Client: The target is a CheW-like domain-containing protein from Nitrosomonas.

Target sequence: MYAGWGYSLVLTAQSGQNIQKTSSTIPVLGITVNEERWLIPMRDIKEILLVPSITPVFLTQPWFLGVVNIRGIIYGVSDLNAYLNKEPVNINVKTRIFLLASYLGTGYALLAENMLGIRDLTEFTLQSDSKDQQPVVAAQYQDRQNRYWRMLNLPALMQLDSFLDVSR

Starting minibinder: MSKKEKKIYKILKKIFSTMIRLFFAINALINNREDGNEDKKKSRKKEIKDLADELMELFKELKEALQ

Predicted starting complex, target first:
């Protein structure tokens, strides 16, 4: 009754056109950056992986940890904490790298210390006026426990020479 | 390692670094194809040319060190 039954059910209940668009689901990933809470739109993330062995690259910025080869593609791994002038990420069993979605650019990955889970942005309340003028902050939100979150602006980050210029 | 081997290894590390930095400079140019930023494009192209020139010089140094 497993996959076969599920297939038949989909066909017989096919009055269901693809209407899921009326269901608001805007998935975001929660992470920490130096104990501060950040959200990343899941559309900006291609893949989340355990931290592989990273090959350091001479004459690069200290926040540029090096390169990894993921299925034949070279990714540069940058420590988001260190880039933002915070304490570098301490790699542990909870640490992940996030490959950025291809529309943002090929071969870019970020190291994040803690993953707080995938949530629906509709659980959050947009803050109307933020004093945070950093280009990498798209917006601020509050969750239902009145905790503050920053939305990471990956498109903006990928336009910054300070991030794109890995040479030291 | 001998002094010669240490020198060669250091040059190879610089070659690898320069190749990776060139790779990301090219990626940055491709990523910033937006019409409204021609000054950034020109600066990127200069960076790419400078990295390519550096790489050529490093290969010259490698050839000399292998003699």
């Amino acid at each position: 009754m497993y996959a076969g039954w599920g297939y038949s059910l989909v066909l017989t209940a096919q009055s269901g056109q693809n209407i899921q668009k009326t269901s608001s689901t805007i998935p975001v990933l929660g992470i920490t950056v130096n104990e501060e809470r950040w959200l990343i739109p899941m559309r900006d993330i291609k893949e989340i992986l355990l931290v592989p062995s990273i090959t350091p690259v001479f004459l690069t910025q200290p926040w540029f940890l090096g390169v990894v080869n993921i299925r034949g593609i070279i990714y540069g791994v940058s420590d988001l904490n260190a880039y933002l002038n915070k304490e570098p990420v301490n790699i542990n069993v909870k640490t992940r790298i996030f490959l950025l979605a291809s529309y943002l650019g090929t071969g870019y990955a970020l190291l994040a210390e803690n993953m707080l889970g995938i949530r629906d942005l509709t659980e959050f309340t947009l803050q109307s006026d933020s004093k945070d003028q950093q280009p990498v902050v798209a917006a601020q939100y509050q969750d239902r426990q009145n905790r503050y979150w920053r939305m990471l602006n990956l498109p903006a980050l990928m336009q910054l020479d300070s991030f794109l210029d890995v040479s030291r | 390692m001998s002094k010669k081997e240490k020198k060669i290894y250091k040059i190879l590390k610089k070659i690898f670094s320069t190749m990776i930095r060139l790779f990301f400079a090219i990626n940055a140019l491709i990523n910033n194809r937006e019409d409204g930023n021609e000054d950034k494009k020109k600066s990127r192209k200069k960076e790419i040319k400078d990295l390519a020139d550096e790489l050529m010089e490093l290969f010259k140094e490698l050839k000399e060190a292998l003699q």

Consultant: All structures and binding outcomes here are computed predictions, with nothing measured experimentally.

Client: What does the first step, N27A/N31D/E47D, do to the binder?

Consultant: It ranks far worse, with no reliable placement on the target. Binder Asn27 hydrogen-bonds to the backbone of target Thr106 and rests against target Tyr108; alanine cannot make that bond. Asp31 also brings charge toward a largely nonpolar patch, but no single edit can be blamed.

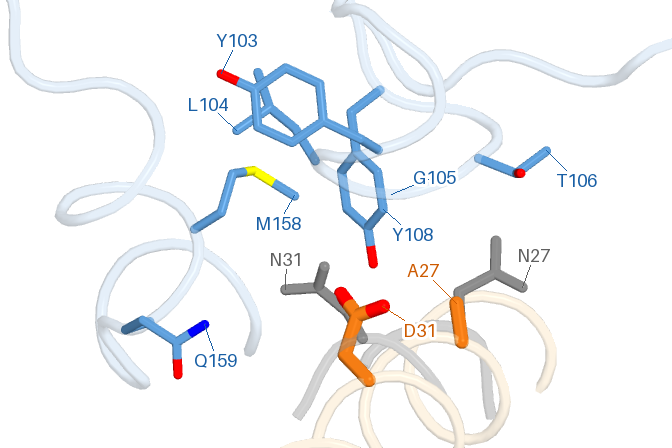
N31D and N27A overlaid on the earlier pose near target Thr106 and Tyr108, with old side chains gray, new ones orange and target residues blue. Throughout, dashed lines are the polar contacts of just the one model drawn; the description keeps to bonds found in a majority of the models.

Client: And K40L alone?

Consultant: That is expected to hurt badly, leaving the binding mode uncertain. Binder Lys40, on the second helix, lies against target Asp161. Leucine probably makes a poor neighbor for that carboxylate.

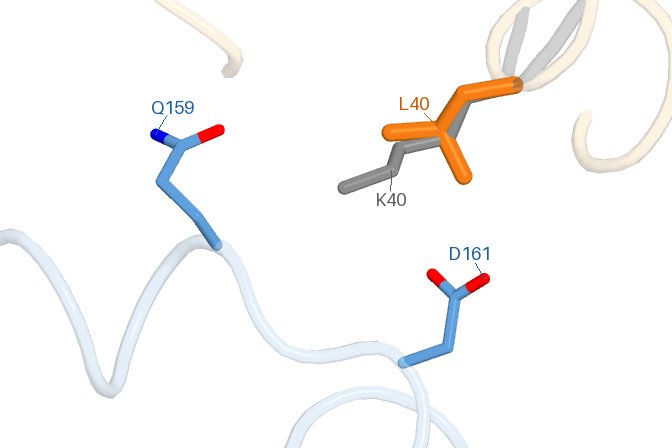
K40L overlaid on the earlier pose near target Gln159 and Asp161.

Client: How about F24L/K40E?

Consultant: The pair is computed to be strongly unfavorable, and no dependable complex emerges. Binder Phe24, on the first helix, sits among target Phe64, Gly76, Tyr108 and Val166. Leucine may underfill that site, while Glu40 could repel target Asp161.

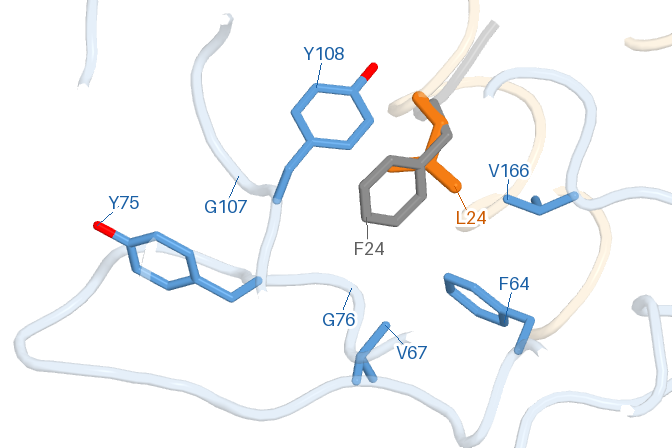
F24L overlaid on the earlier pose near target Phe64, Gly76, Tyr108 and Val166.

Client: What about A28T/E34F?

Consultant: It ranks worse, and its placement is doubtful. Binder Ala28 nestles against target Leu164, where branched threonine might be crowded. Binder Glu34 only grazes target Gln159, so the phenylalanine's role is unclear.

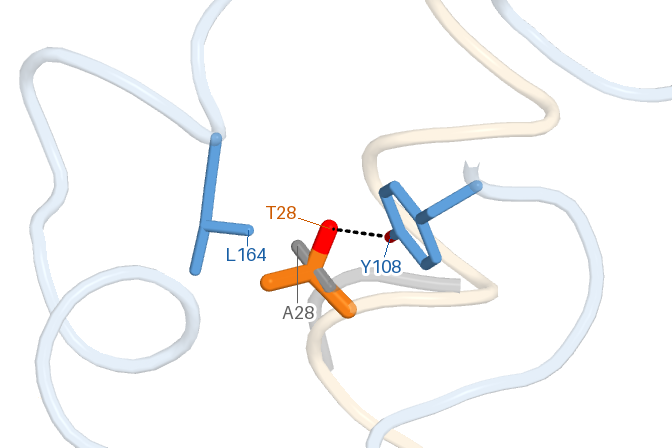
A28T near target Tyr108 and Leu164.

Client: Next is I20M/F23N/N31S.

Consultant: This is expected to hurt a great deal, with no convincing docking. Binder Ile20 contacts target Val57, and binder Phe23 covers target Ile74. Reshaping one and making the other polar plausibly weakens this hydrophobic patch, though Ser31 may also contribute.

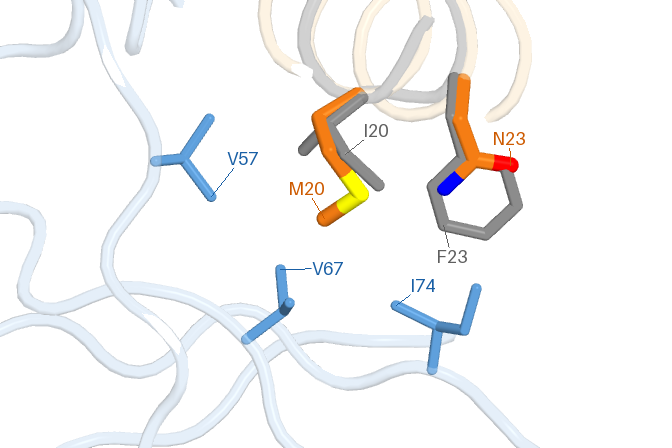
I20M and F23N overlaid on the earlier pose near target Val57, Val67 and Ile74.

Client: What happens with N32Y?

Consultant: It ranks better and becomes the current lead. Binder Asn32 only brushes target Gln159 and Leu164, whereas the longer tyrosine hydrogen-bonds to target Asp161. The backbone of binder Asn31 also gains a bond to target Gln159. Together these probably anchor this end of the first helix.

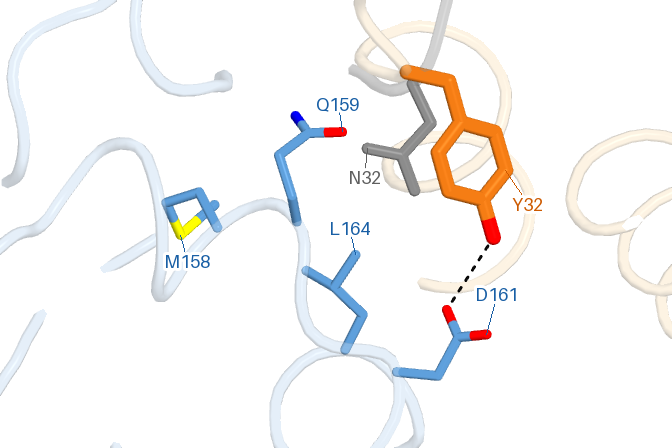
N32Y near target Gln159, Asp161 and Leu164.

Client: Building on that, I20M/R21Y/R33N?

Consultant: The set is computed to be very unfavorable, with no trustworthy pose. In the current lead, Ile20 meets target Val57 and Val67, Arg21 lies along target Leu59, Thr60 and Ser167, and Arg33 touches target Gln159. Disturbing any of these could be responsible.

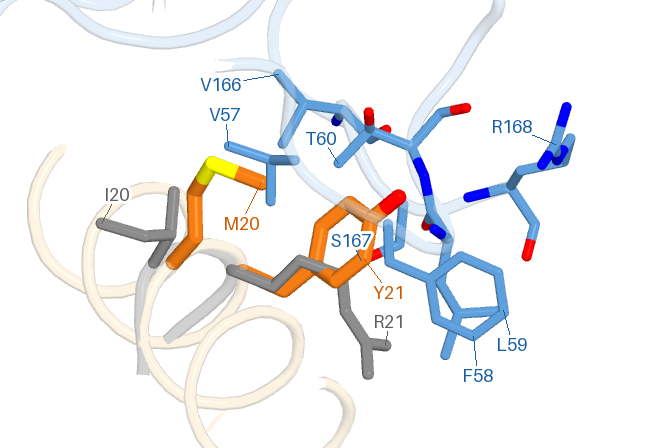
R21Y and I20M overlaid on the earlier pose near target Val57, Leu59, Thr60 and Ser167.

Client: And F24M by itself?

Consultant: It ranks far worse, and the binder finds no well-defined position. Its Phe24 ring presses against target Phe64, Gly76 and Tyr108. In this version of the binder, flexible methionine apparently cannot stand in for it.

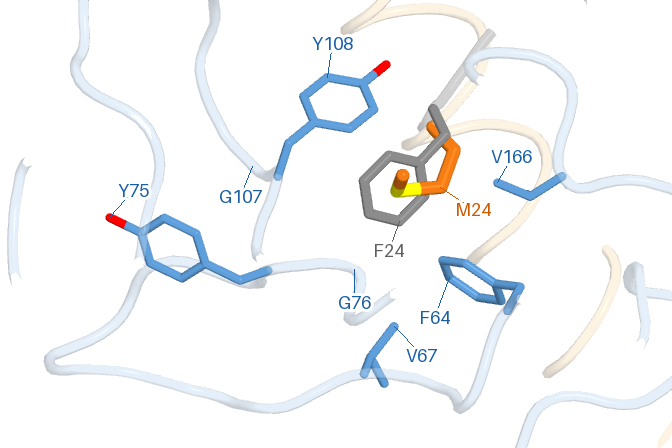
F24M near target Phe64, Gly76 and Tyr108.

Client: What of S17D/N31I/E47K?

Consultant: These are expected to help, and all carry forward. Binder Ile31 adds packing against target Gly105, Tyr108, Met158 and Leu164. Binder Lys47 replaces a like-charge pairing with a salt bridge to target Asp165. Binder Asp17 keeps serine's hydrogen bond to the backbone of target Phe58 and contacts target Val57. The better chemical matches may outweigh losses such as binder Phe23 leaving target Ile74, but the credit cannot be divided.

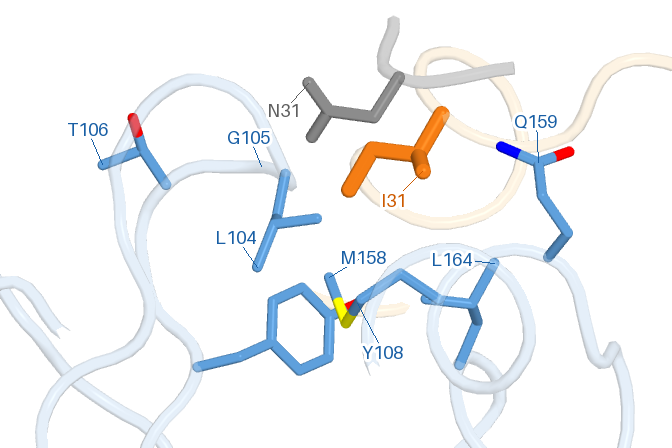
N31I near target Gly105, Tyr108, Met158 and Leu164.

Client: How does F24M/D35A fare?

Consultant: It ranks better and becomes the current lead. Binder Met24 keeps phenylalanine's partners, target Phe64, Gly76, Tyr108 and Val166. Binder Ala35 skims target Gln159, where aspartate had no lasting contact. Binder Phe23 regains target Ile74, and binder Tyr32 bonds to target Asp161. Since F24M alone ranks far worse on the earlier lead, methionine's fit seems to depend on the previous step's edits, D35A, or both.

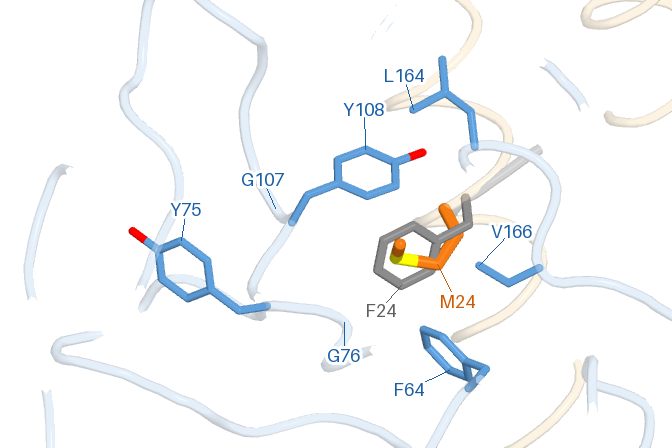
F24M near target Phe64, Gly76, Tyr108 and Val166.

Client: Now L29F/S43K/R44H?

Consultant: The combination is computed to be favorable and is kept. Binder Lys43 forms salt bridges with target Asp161 and Asp165, which serine did not reach. Binder His44 gives up arginine's bridges to that pair, but hydrogen-bonds to Asp161 and still rests on Asp165. Binder position 29 stays off the interface. The rearrangement around the acids is a plausible, unisolated cause.

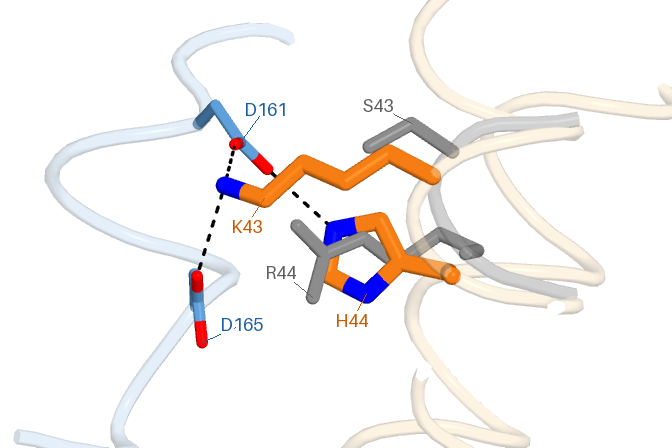
R44H and S43K near target Asp161 and Asp165.

Client: And K10S/L12Q/L51F?

Consultant: It ranks about the same, so the current lead stays. Binder positions 10 and 12 make no sustained target contact before or after, and binder Phe51 only grazes target Ser167.

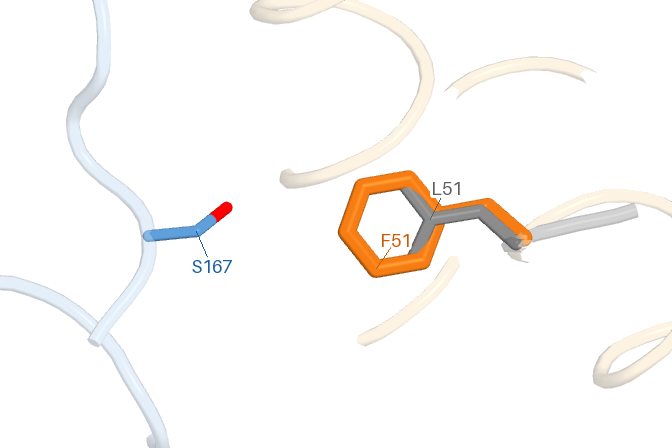
L51F near target Ser167.

Client: What about K3P/K14Q?

Consultant: The pair is computed to be neutral and is not kept. Neither binder position engages the target steadily, with the old residue or the new. Proline can disrupt helices, but is probably tolerated so near the chain's start.

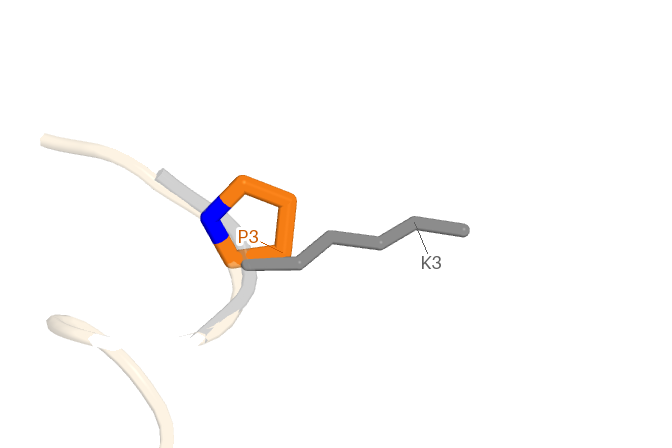
K3P, with no target residue close enough to draw.

Client: Does R33A matter?

Consultant: It is expected to make little difference, and is set aside. Binder Arg33 no longer has a persistent target partner in the current lead, and alanine finds none either.

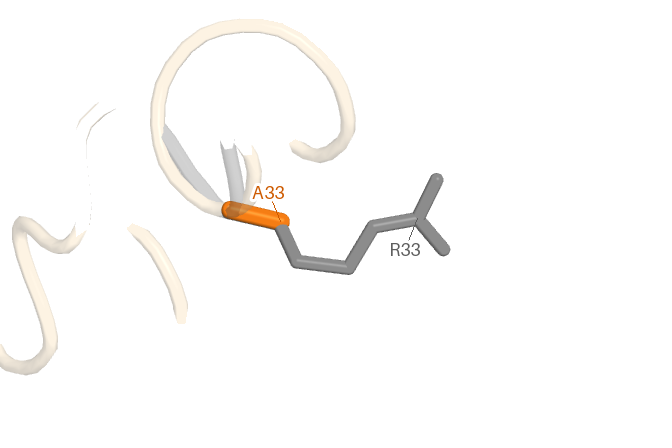
R33A, with no target residue within drawing range.

Client: Then I20L/Y32F/K43L?

Consultant: That ranks far worse. Binder Phe32 still lies against target Gln159, Asp161 and Leu164, but tyrosine's hydrogen bonds are gone. Binder Leu43 loses the salt bridges to target Asp161 and Asp165. Binder Leu20 keeps target Val57 and Val67 and adds Ile74, so the polar losses look the likelier explanation.

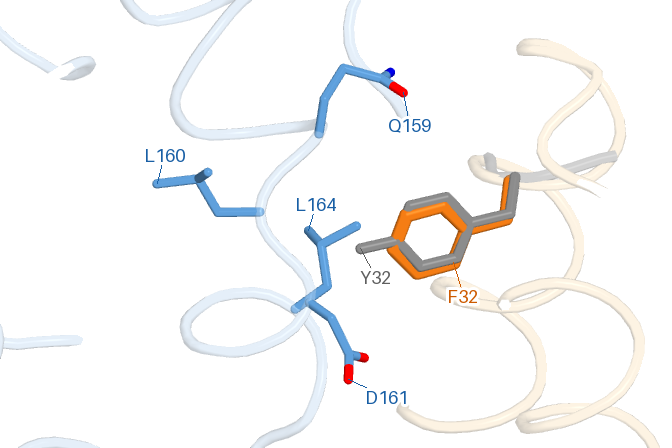
Y32F near target Gln159, Asp161 and Leu164.

Client: And R21H?

Consultant: The ranking is essentially unchanged, and the current lead stands. Binder Arg21 lies along target Leu59 and Thr60 and hydrogen-bonds to target Ser167. Histidine instead bonds to the backbone of target Phe58 and rests on Ser167, apparently an even trade.

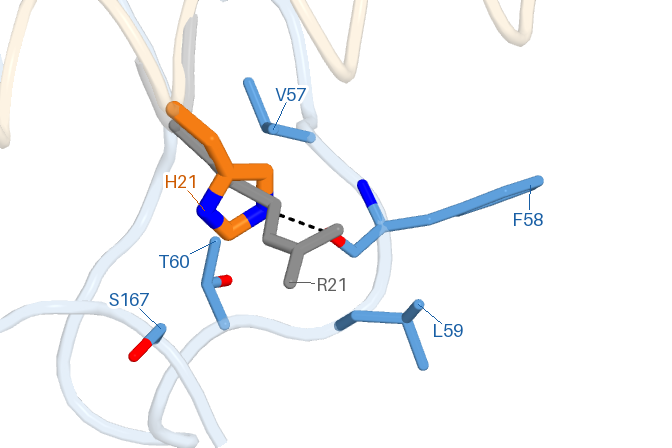
R21H near target Phe58, Leu59, Thr60 and Ser167.

Client: How about A28M/K40P/H44L?

Consultant: These are expected to hurt severely, leaving no credible binding arrangement. Binder Met28 adds bulk where alanine lightly touches target Tyr108 and Leu164. Binder Pro40 removes the lysine beside target Asp161 and may distort the helix, while binder Leu44 cannot make histidine's bond to that aspartate. Any of these could matter.

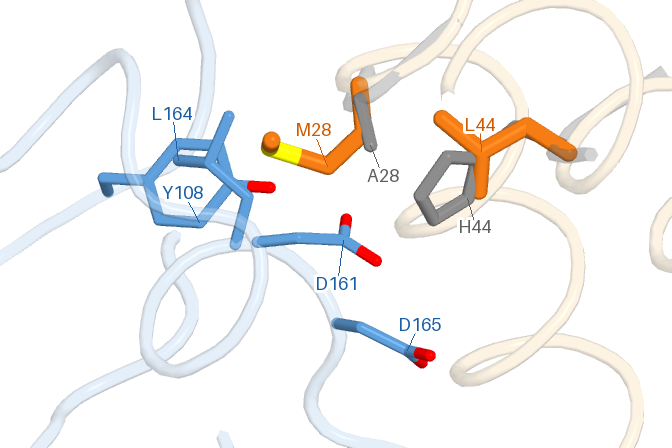
A28M and H44L overlaid on the earlier pose near target Tyr108, Asp161, Leu164 and Asp165.

Client: What does M24K do?

Consultant: It is computed to be highly unfavorable, and the pose becomes unreliable. Binder Met24 sits among target Phe64, Gly76, Tyr108 and Val166. Lysine is similar in length, but burying its charge there is probably costly.

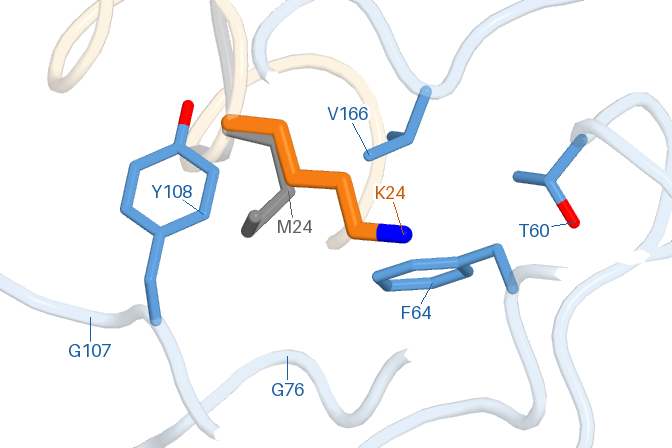
M24K overlaid on the earlier pose near target Phe64, Gly76, Tyr108 and Val166.

Client: And I20W/K43Y?

Consultant: It ranks far worse. Binder Tyr43 only brushes target Asp161 and Asp165, forfeiting lysine's salt bridges. Binder Trp20 keeps target Val57 and Val67 and reaches Ile74, but binder Lys13 and Phe16 lose target Pro56 and Thr55, respectively. The large ring may shift the helix, though the two effects cannot be separated.

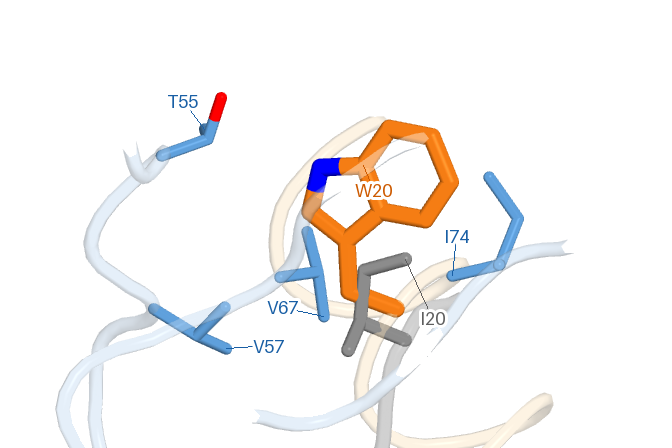
I20W near target Thr55, Val57, Val67 and Ile74.

Client: Which design is best overall?

Consultant: The lead reached with L29F/S43K/R44H, which also carries N32Y, S17D/N31I/E47K and F24M/D35A. It ranks far better than the start, with a confidently predicted interface.

Final sequence: MSKKEKKIYKILKKIFDTMIRLFMAINAFIIYREAGNEDKKKKHKKKIKDLADELMELFKELKEALQ

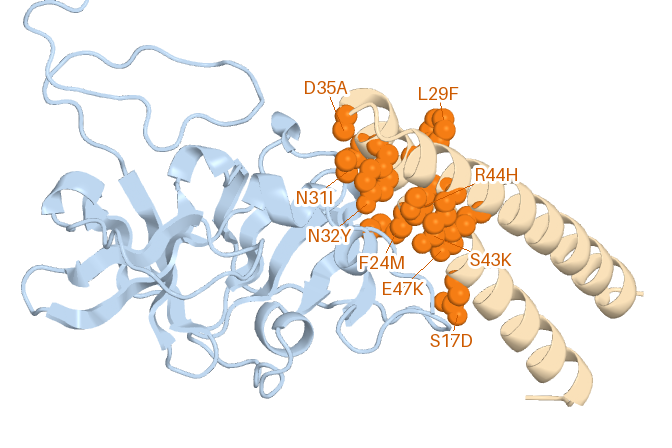
The final complex, with the target pale blue, the binder pale orange and side chains differing from the start as orange spheres.

Client: So what does this target want from a binder?

Consultant: The predictions favor a nonpolar face on the binder's first helix: Ile20 against target Val57 and Val67, Phe23 against target Ile74, and Ile31 against target Tyr108 and Leu164. Binder position 24 suits phenylalanine or, in the right context, methionine, beside target Phe64 and Tyr108. Hydrogen bonds flank this face, from binder Asn27 to target Thr106 and binder Tyr32 to target Gln159 and Asp161. Binder position 21 accepts arginine or histidine.

On the second helix, they favor positive or hydrogen-bonding side chains facing target Asp161 and Asp165: binder Lys40, Lys43, His44 and Lys47.

They argue against lysine at binder position 24 and leucine at 40. Less certainly, because those edits come in groups, they discourage replacing Ile20, enlarging Ala28, removing the Tyr32 hydroxyl or losing the charge of Lys43.